# Minibinder variants against a bacterial flavodoxin

Target, bacterial flavodoxin: MRKAIVYTSVHHGNTEKLVKRIAEECQVDLIDAIKQMNADLNDYDMIGFASGIYYSKFHQSILKFSEENLSADKKVFLICTYGGSANFKSIEQILNKKHASVVGKFGCKGYDTFGPFKLVGGIAKGHPDEEDMKNAVDFVKGLH

Starting binder: QLSPEELIEKIIEIYRENIDKFFSKQFLEELEENPGEPPSPEEFLEIIEDNLKQFTPEQLRIAYEKVKAQV

This is the structural model for those sequences.
């Protein structure tokens, strides 16, 4: 089974840490949505979308990439990193239009300095940590 | 001493009273990294309140003093 993870990671590199660890321990190709705005996803059996949360949404590059590059009826999994709370609604709206099969969703805390978090030096310092990394790897290994 | 709930209410009130300042500053910081449609001021305040609920009582006291100093 060939898997890809399309990801965007800005600010503190939270999402990048997770997806690179997954690629070290799983057979997964990584696609940086900012650098590779387009890719042929049809060669993959399963496609992951991974992002931080920005104004309650996935990063716009992921939303645009999925809209423009994901064929109908694909198997998809979702990964987010967050300071406050996980939110998959923005990407799920696009996936629903494409009739994608969402086979799993994973979220974990990540170091976040958005808005009021910056006033206290950030929240979730040290995250994603080693336990988060192991849980992310196990999540992907458990996908079918 | 103010409870965590009272601190959140006071911080949100400062944000609301100075919404043009806080909303504009946050929006400009996000444009570089995630250009897109901004939230309404009301949605922005809801996001800020949800963020404050993640704080410990000590973090809320620190945030309250710093927010007061910004206005």
């Amino acid at each position: 089974m060939r898997k890809a993870i399309v990801y965007t990671s800005v600010h503190h590199g939270n999402t990048e840490k997770l997806v690179k660890r997954i690629a070290e321990e799983c057979q997964v190709d990584l696609i940086d949505a900012i650098k590779q705005m387009n890719a042929d996803l049809n060669d993959y059996d399963m496609i992951g979308f991974a992002s931080g949360i920005y104004y309650s949404k996935f990063h716009q590059s992921i939303l645009k990439f999925s809209e423009e590059n994901l064929s109908a009826d694909k198997k998809v999994f979702l990964i987010c990193t967050y300071g406050g709370s996980a939110n998959f609604k923005s990407i799920e709206q696009i996936l629903n239009k494409k009739h994608a099969s969402v086979v799993g969703k994973f979220g974990c805390k990540g170091y976040d300095t958005f808005g009021p978090f910056k006033l206290v030096g950030g929240i979730a310092k040290g995250h994603p940590d080693e336990e988060d990394m192991k849980n992310a790897v196990d999540f992907v290994k458990g996908l079918h | 001493q103010l409870s965590p709930e009272e601190l959140i209410e006071k911080i949100i009130e400062i944000y609301r009273e100075n919404i043009d300042k806080f909303f504009s500053k946050q929006f400009l910081e996000e444009l570089e990294e995630n250009p897109g449609e901004p939230p309404s001021p009301e949605e922005f305040l809801e996001i800020i309140e949800d963020n404050l609920k993640q704080f410990t009582p000590e973090q809320l006291r620190i945030a309250y003093e710093k927010v007061k100093a910004q206005v």

All structures and effects described here are computed predictions, assessed where the two proteins meet, rather than measurements.

## Lys25 to Glu, Ile47 to Phe, Asn51 to Leu, Lys66 to Arg

In the starting binder, Ile47 rests against target Tyr55 and Phe114, and Asn51 against target Pro116 and Phe117. Binder Lys66 touches target Leu119 and hydrogen-bonds to its backbone, while Lys25 has no lasting contact.

Predicted binding is improved, and this variant becomes the baseline. Phe47 and Arg66 keep their predecessors' partners, Glu25 stays free, and Leu51 adds target Phe114. Greasier side chains probably suit this ring-rich surface, although no replacement is isolated.

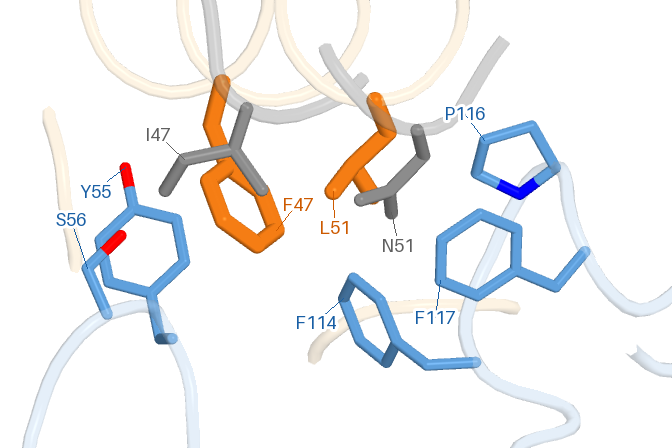
Asn51 to Leu and Ile47 to Phe near target Tyr55, Phe114, Pro116 and Phe117, with old side chains gray, new ones orange and target residues blue. Dashes in these pictures mark polar contacts in a single prediction; the text goes by what most predictions agree on, which may be fewer bonds.

## Gln26 to Asp, Gln54 to Tyr

Binder Gln26 touches target Gly115, and Gln54 meets target Gly84 and hydrogen-bonds to the Ser85 backbone.

The variant is a better predicted binder, so both replacements are kept. Asp26 stays on Gly115. Binder Tyr54 covers target Gly84, Ser85 and Phe117 and hydrogen-bonds to Ser85, plausibly adding buried surface without sacrificing a polar link.

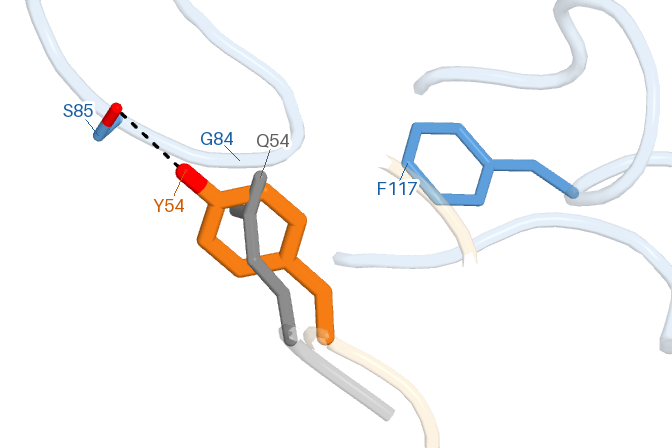
Gln54 to Tyr beside target Gly84, Ser85 and Phe117.

## Tyr15 to Ile, Glu30 to Asp, Phe47 to Leu, Leu51 to Met

Binder Tyr15 grazes target Gly115 and Pro116, and Glu30 touches target Tyr54. Binder Phe47 and Leu51 together cover target Tyr55, Phe114, Pro116 and Phe117.

Predicted binding is sharply reduced, and the baseline stands. No reliable complex emerges; losing two aromatic rings may disturb the binder's fold or its binding face.

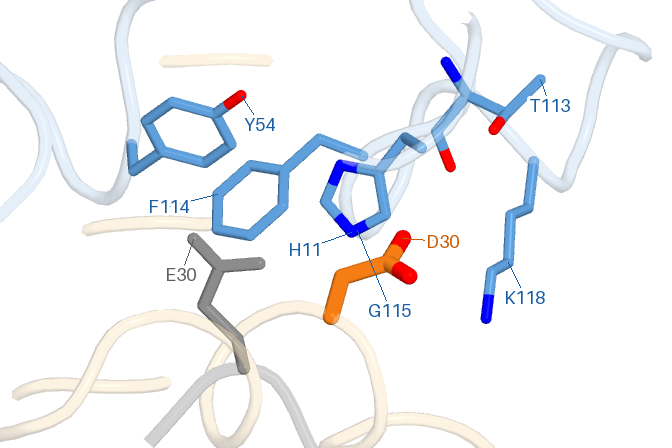
Glu30 to Asp with target His11, Tyr54 and Phe114.

## Asp26 to Ser, Phe27 to Arg, Phe47 to Tyr, Phe55 to Trp

Binder Asp26 meets target Gly115, Phe27 and Phe47 share target Tyr55, and Phe55 sits among target Pro116, Phe117, Val120 and Ile123.

The predicted effect is strongly negative, and the replacements are dropped. The binder's placement becomes uncertain. Arginine's charge or tryptophan's bulk could be hard to accommodate at these nonpolar sites.

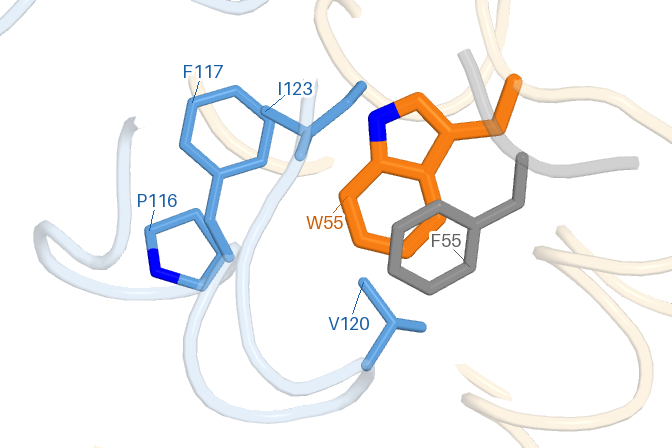
Phe55 to Trp among target Pro116, Phe117, Val120 and Ile123.

## Phe27 to Ile, Tyr54 to Ile

Binder Phe27 contacts target Tyr55, while binder Tyr54 spans target Gly84, Ser85 and Phe117.

Predicted binding is essentially unchanged, so the baseline stays. Ile27 still reaches target Tyr55, and Ile54 keeps Gly84 and Phe117 but loses Ser85. That hydrogen bond therefore seems dispensable, at least in this pairing.

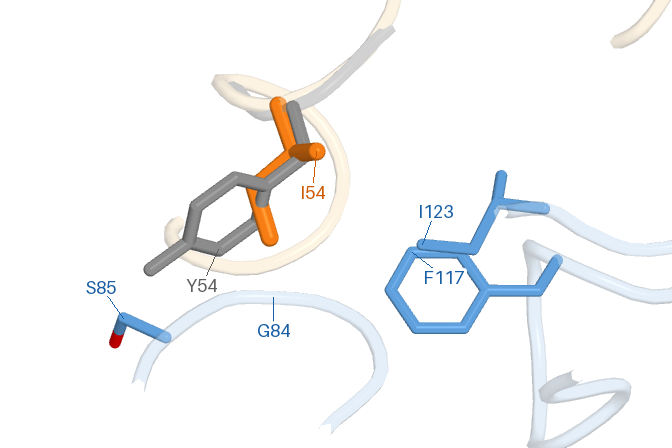
Tyr54 to Ile near target Gly84, Ser85 and Phe117.

## Tyr15 to Ile, Tyr54 to Glu

Binder Tyr15 only brushes target Gly115 and Pro116, whereas binder Tyr54 lies against target Gly84, Ser85 and Phe117.

This is a much poorer predicted binder, and it is discarded. No dependable pose is found. A carboxylate may be unwelcome beside Phe117, but Tyr15 to Ile, shared with an earlier unsuccessful variant, is equally suspect.

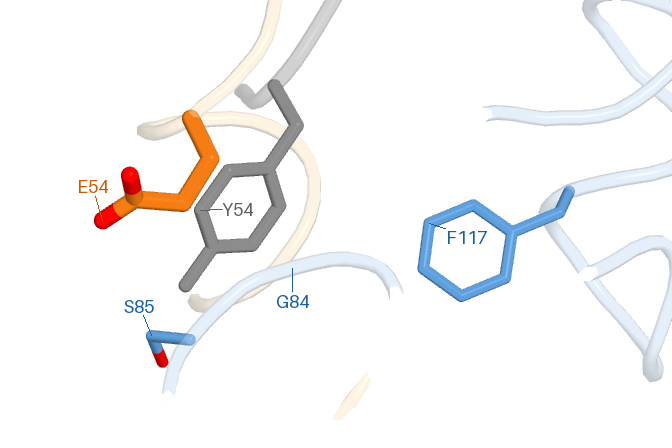
Tyr54 to Glu beside target Gly84, Ser85 and Phe117.

## Phe44 to Met, Tyr54 to Trp

Binder Phe44 skims target Tyr55, and binder Tyr54 links target Ser85 and Phe117.

Predicted binding is reduced, leaving the baseline in place. Met44 has no stable partner, and binder Pro39 loses target Tyr55. Trp54 keeps target Gly84 and Ser85 but gives up the hydrogen bond and Phe117. Since isoleucine also lacks that bond, losing Phe117 may matter more.

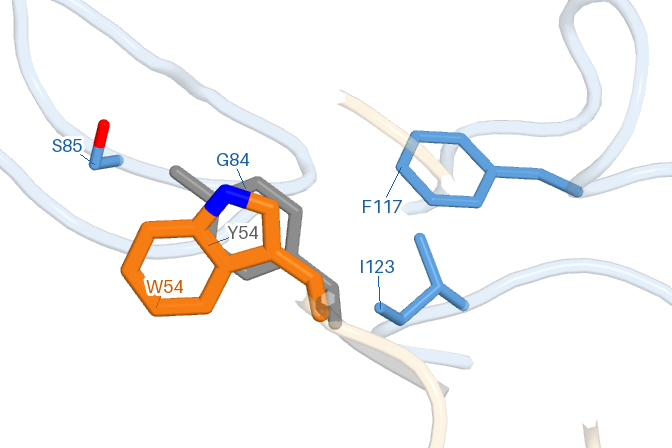
Tyr54 to Trp with target Gly84, Ser85, Phe117 and Ile123.

## Tyr15 to Asp, Ile62 to Tyr

Binder Tyr15 lies at the margin of target Gly115 and Pro116, and Ile62 presses against target Val120.

The predicted effect is heavily negative, and neither replacement is kept. The complex cannot be modelled reliably. Tyr62 might crowd Val120, but every variant lacking Tyr15 fares this way, suggesting that this residue supports the binder's fold.

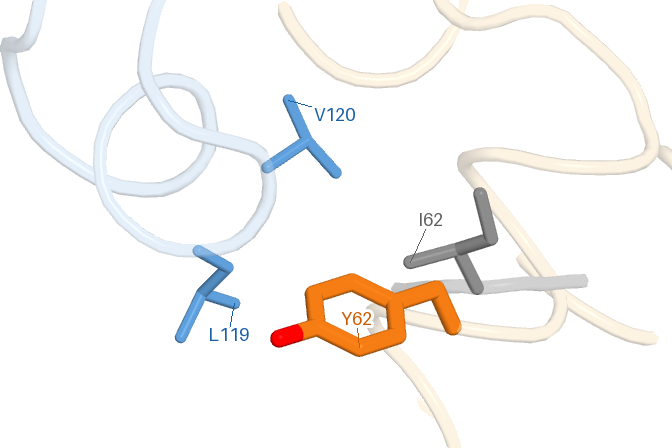
Ile62 to Tyr near target Leu119 and Val120.

## Glu33 to Gln, Phe47 to Ile, Gln59 to Trp, Arg66 to Trp

Binder Glu33 makes a backbone hydrogen bond to target His59, and Phe47 touches target Tyr55 and Phe114. Binder Gln59 and Arg66 contact target Val120 and Leu119, respectively.

Predicted binding is greatly reduced, so the baseline holds. No convincing arrangement appears. Because the starting binder accommodates Ile47, the bulky tryptophans are likelier causes.

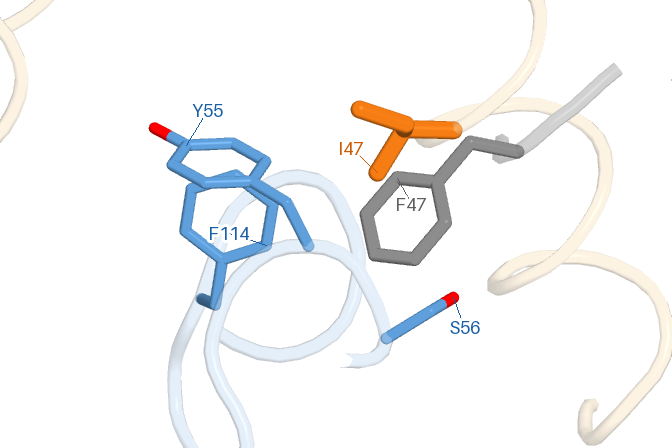
Phe47 to Ile beside target Tyr55, Ser56 and Phe114.

## Pro39 to Trp, Phe44 to Arg, Phe47 to Val, Ala63 to Leu

Binder Pro39, Phe47 and, marginally, Phe44 gather around target Tyr55, while Ala63 faces target Leu119.

The result is a far poorer predicted binder and is set aside. Its position on the target is unresolved. Remodelling the Tyr55 surroundings could be responsible, as could crowding by Leu63.

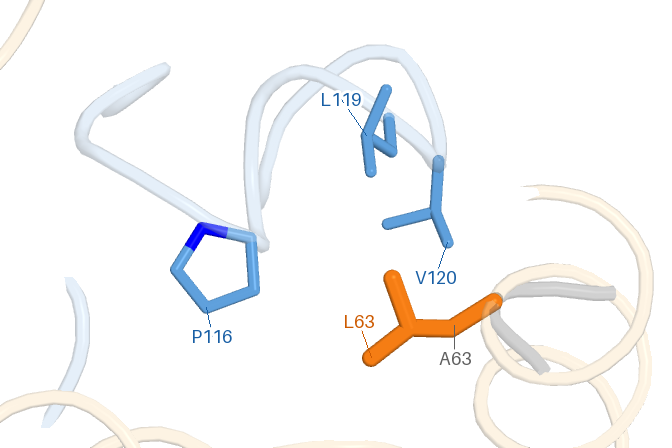
Ala63 to Leu near target Pro116, Leu119 and Val120.

## Glu25 to Trp, Asn34 to Tyr

Binder Glu25 grazes target Lys118. Binder Asn34, in a loop, touches target His59 and Gln60 and hydrogen-bonds to the latter's backbone.

The predicted effect is about neutral, and the baseline remains. Trp25 stays peripheral, Tyr34 moves to target Tyr55, and binder Glu33 gains target Val10. The new packing may offset the lost contacts.

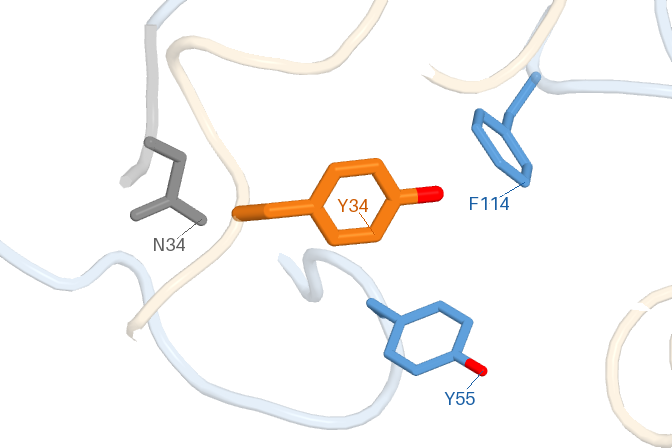
Asn34 to Tyr with target Tyr55 and Phe114, the old binder overlaid on the new pose.

## Asn34 to Val, Leu51 to Asp, Tyr54 to Gln, Phe55 to Leu

Binder Asn34 contacts target His59 and Gln60, while binder Leu51, Tyr54 and Phe55 surround target Phe117.

Predicted binding is reduced, and the variant is dropped. Val34 retains only packing against target Gln60. Asp51 loses target Phe114, Gln54 loses Ser85, and Leu55 loses Pro116 and Ile123. Placing aspartate's charge against the nonpolar Pro116 and Phe117 is a plausible cost.

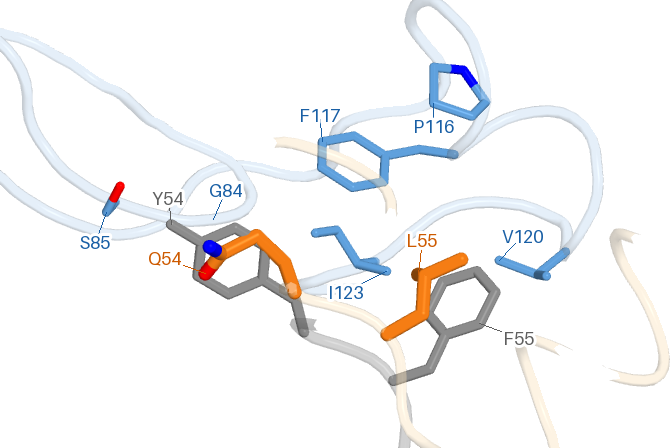
Tyr54 to Gln and Phe55 to Leu near target Ser85, Pro116, Phe117 and Val120.

## Glu30 to Val, Glu33 to Tyr

Binder Glu30 touches target Tyr54, and Glu33 forms a backbone hydrogen bond with target His59.

The predicted effect is positive, making this the new baseline. Val30 meets target Tyr55 and Phe114, and Tyr33 lies against target Val10, His11 and His59. Uncharged side chains probably bury more readily against these rings than glutamates do.

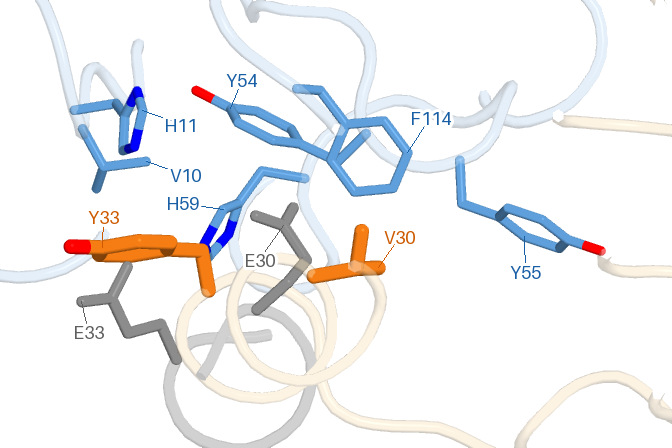
Glu33 to Tyr and Glu30 to Val among target Val10, His11, Tyr55, His59 and Phe114.

## Leu28 to Lys, Asn34 to Ala, Phe55 to Leu, Glu58 to Asp

Binder Asn34 now hydrogen-bonds to the backbone of target Tyr54, Phe58 and Gln60, and Phe55 contacts target Pro116, Phe117, Val120 and Ile123. Binder Leu28 and Glu58 lack steady partners.

Predicted binding is improved, and all four replacements are carried forward. Ala34 only brushes the target, Leu55 keeps just Phe117 and Val120, and Lys28 and Asp58 remain free. These losses do not explain the gain, though in this model binder Asp26 forms a salt bridge with target Lys118, and Tyr33 a backbone hydrogen bond with target Gln60.

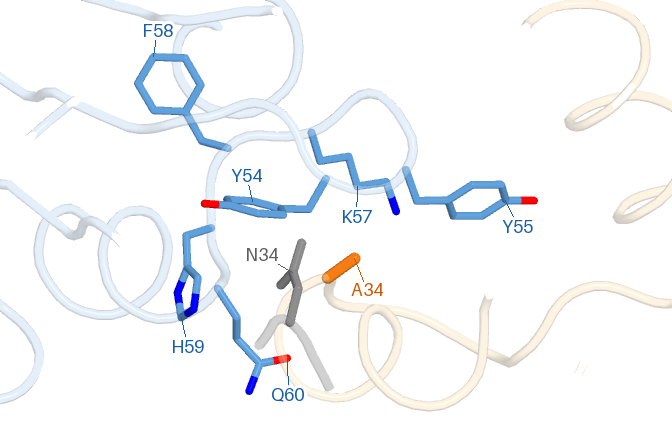
Asn34 to Ala near target Tyr54, Tyr55, Phe58 and Gln60.

## Tyr33 to Met, Ala34 to Glu, Ile48 to Met, Gln59 to Asn

Binder Tyr33 engages target Val10, His11, Tyr54, His59 and Gln60, while Ala34 makes only glancing contact. Binder Ile48 touches target Pro116, and Gln59 target Val120.

The variant is a poorer predicted binder and is not kept. Met33 shifts to target Tyr54, Tyr55 and Phe114, Glu34 meets Tyr55, Met48 trades Pro116 for Phe114, and Asn59 keeps Val120. Leaving the histidines uncovered may contribute.

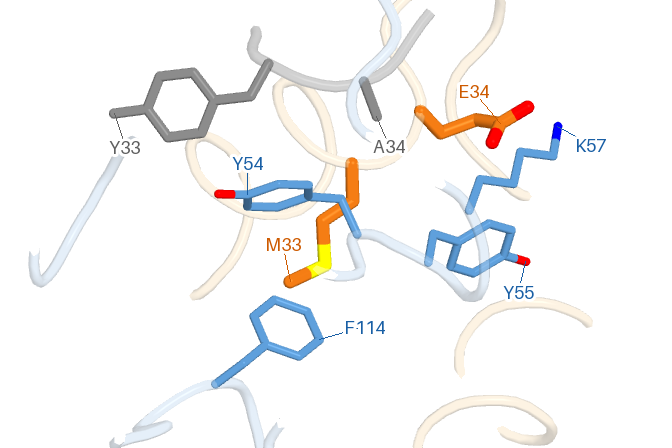
Tyr33 to Met and Ala34 to Glu with target Tyr54, Tyr55 and Phe114, the old binder superposed on the new pose.

## Asp26 to Glu, Glu32 to Lys, Phe47 to Tyr, Val67 to Thr

Binder Asp26 pairs with target Lys118, Glu32 skims target Gln60, Phe47 contacts target Tyr55 and Phe114, and Val67 touches target Leu119.

The predicted effect is negative, so the baseline is retained. Tyr47 adds a hydrogen bond to the target Tyr55 backbone, and Lys32 stays marginal. However, Glu26 loses the salt bridge, and binder Thr67 and Ala63 slip from Leu119, losses that probably outweigh the new bond.

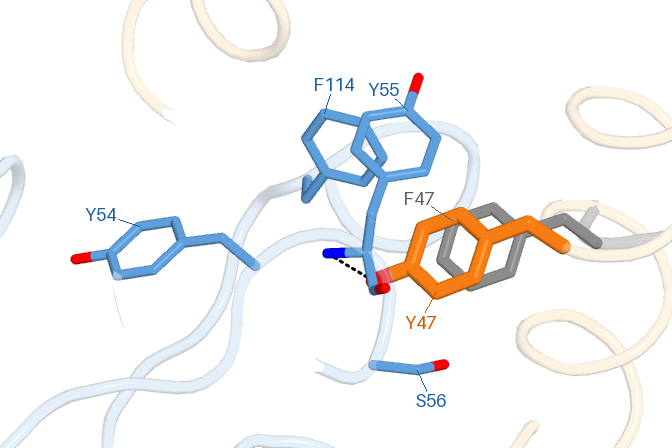
Phe47 to Tyr beside target Tyr55, Ser56 and Phe114.

## The final design and what the target favors

The best design is the variant introducing Lys28, Ala34, Leu55 and Asp58. It is a far better predicted binder than the start, with a confidently modelled interface.

Final binder: QLSPEELIEKIIEIYRENIDKFFSEDFKEVLEYAPGEPPSPEEFLEFIEDLLKYLTPDQLRIAYERVKAQV

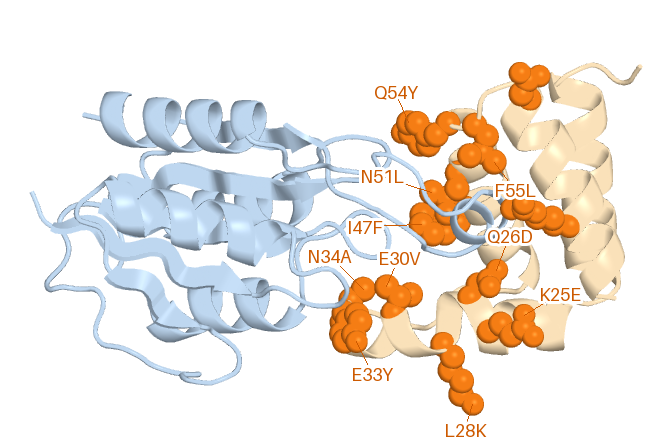
The final complex, with the target pale blue, the binder pale orange and side chains differing from the start as orange spheres.

The predictions favor nonpolar coverage of the target's exposed rings. Binder Phe27, Val30, Pro39 and Phe47 gather around target Tyr54, Tyr55 and Phe114, while Ile48, Leu51, Leu52 and Leu55 cover target Pro116 and Phe117. Binder position 54 suits tyrosine or isoleucine, each reaching target Gly84 and Phe117. Binder Ile62, Ala63 and Val67 supply aliphatic packing against target Leu119 and Val120.

Around this center, the models favor an aromatic residue at binder position 33 against target Val10, His11 and His59, Asp26 opposite target Lys118, and Arg66 bonding to the target Leu119 backbone. Binder position 34 needs no side-chain hydrogen bonds.

They disfavor replacing binder Tyr15, placing charge at binder positions 27, 51 or 54, and adding bulk at 55, 59, 62, 63 or 66. Each of these cautions is inferred from variants carrying several replacements.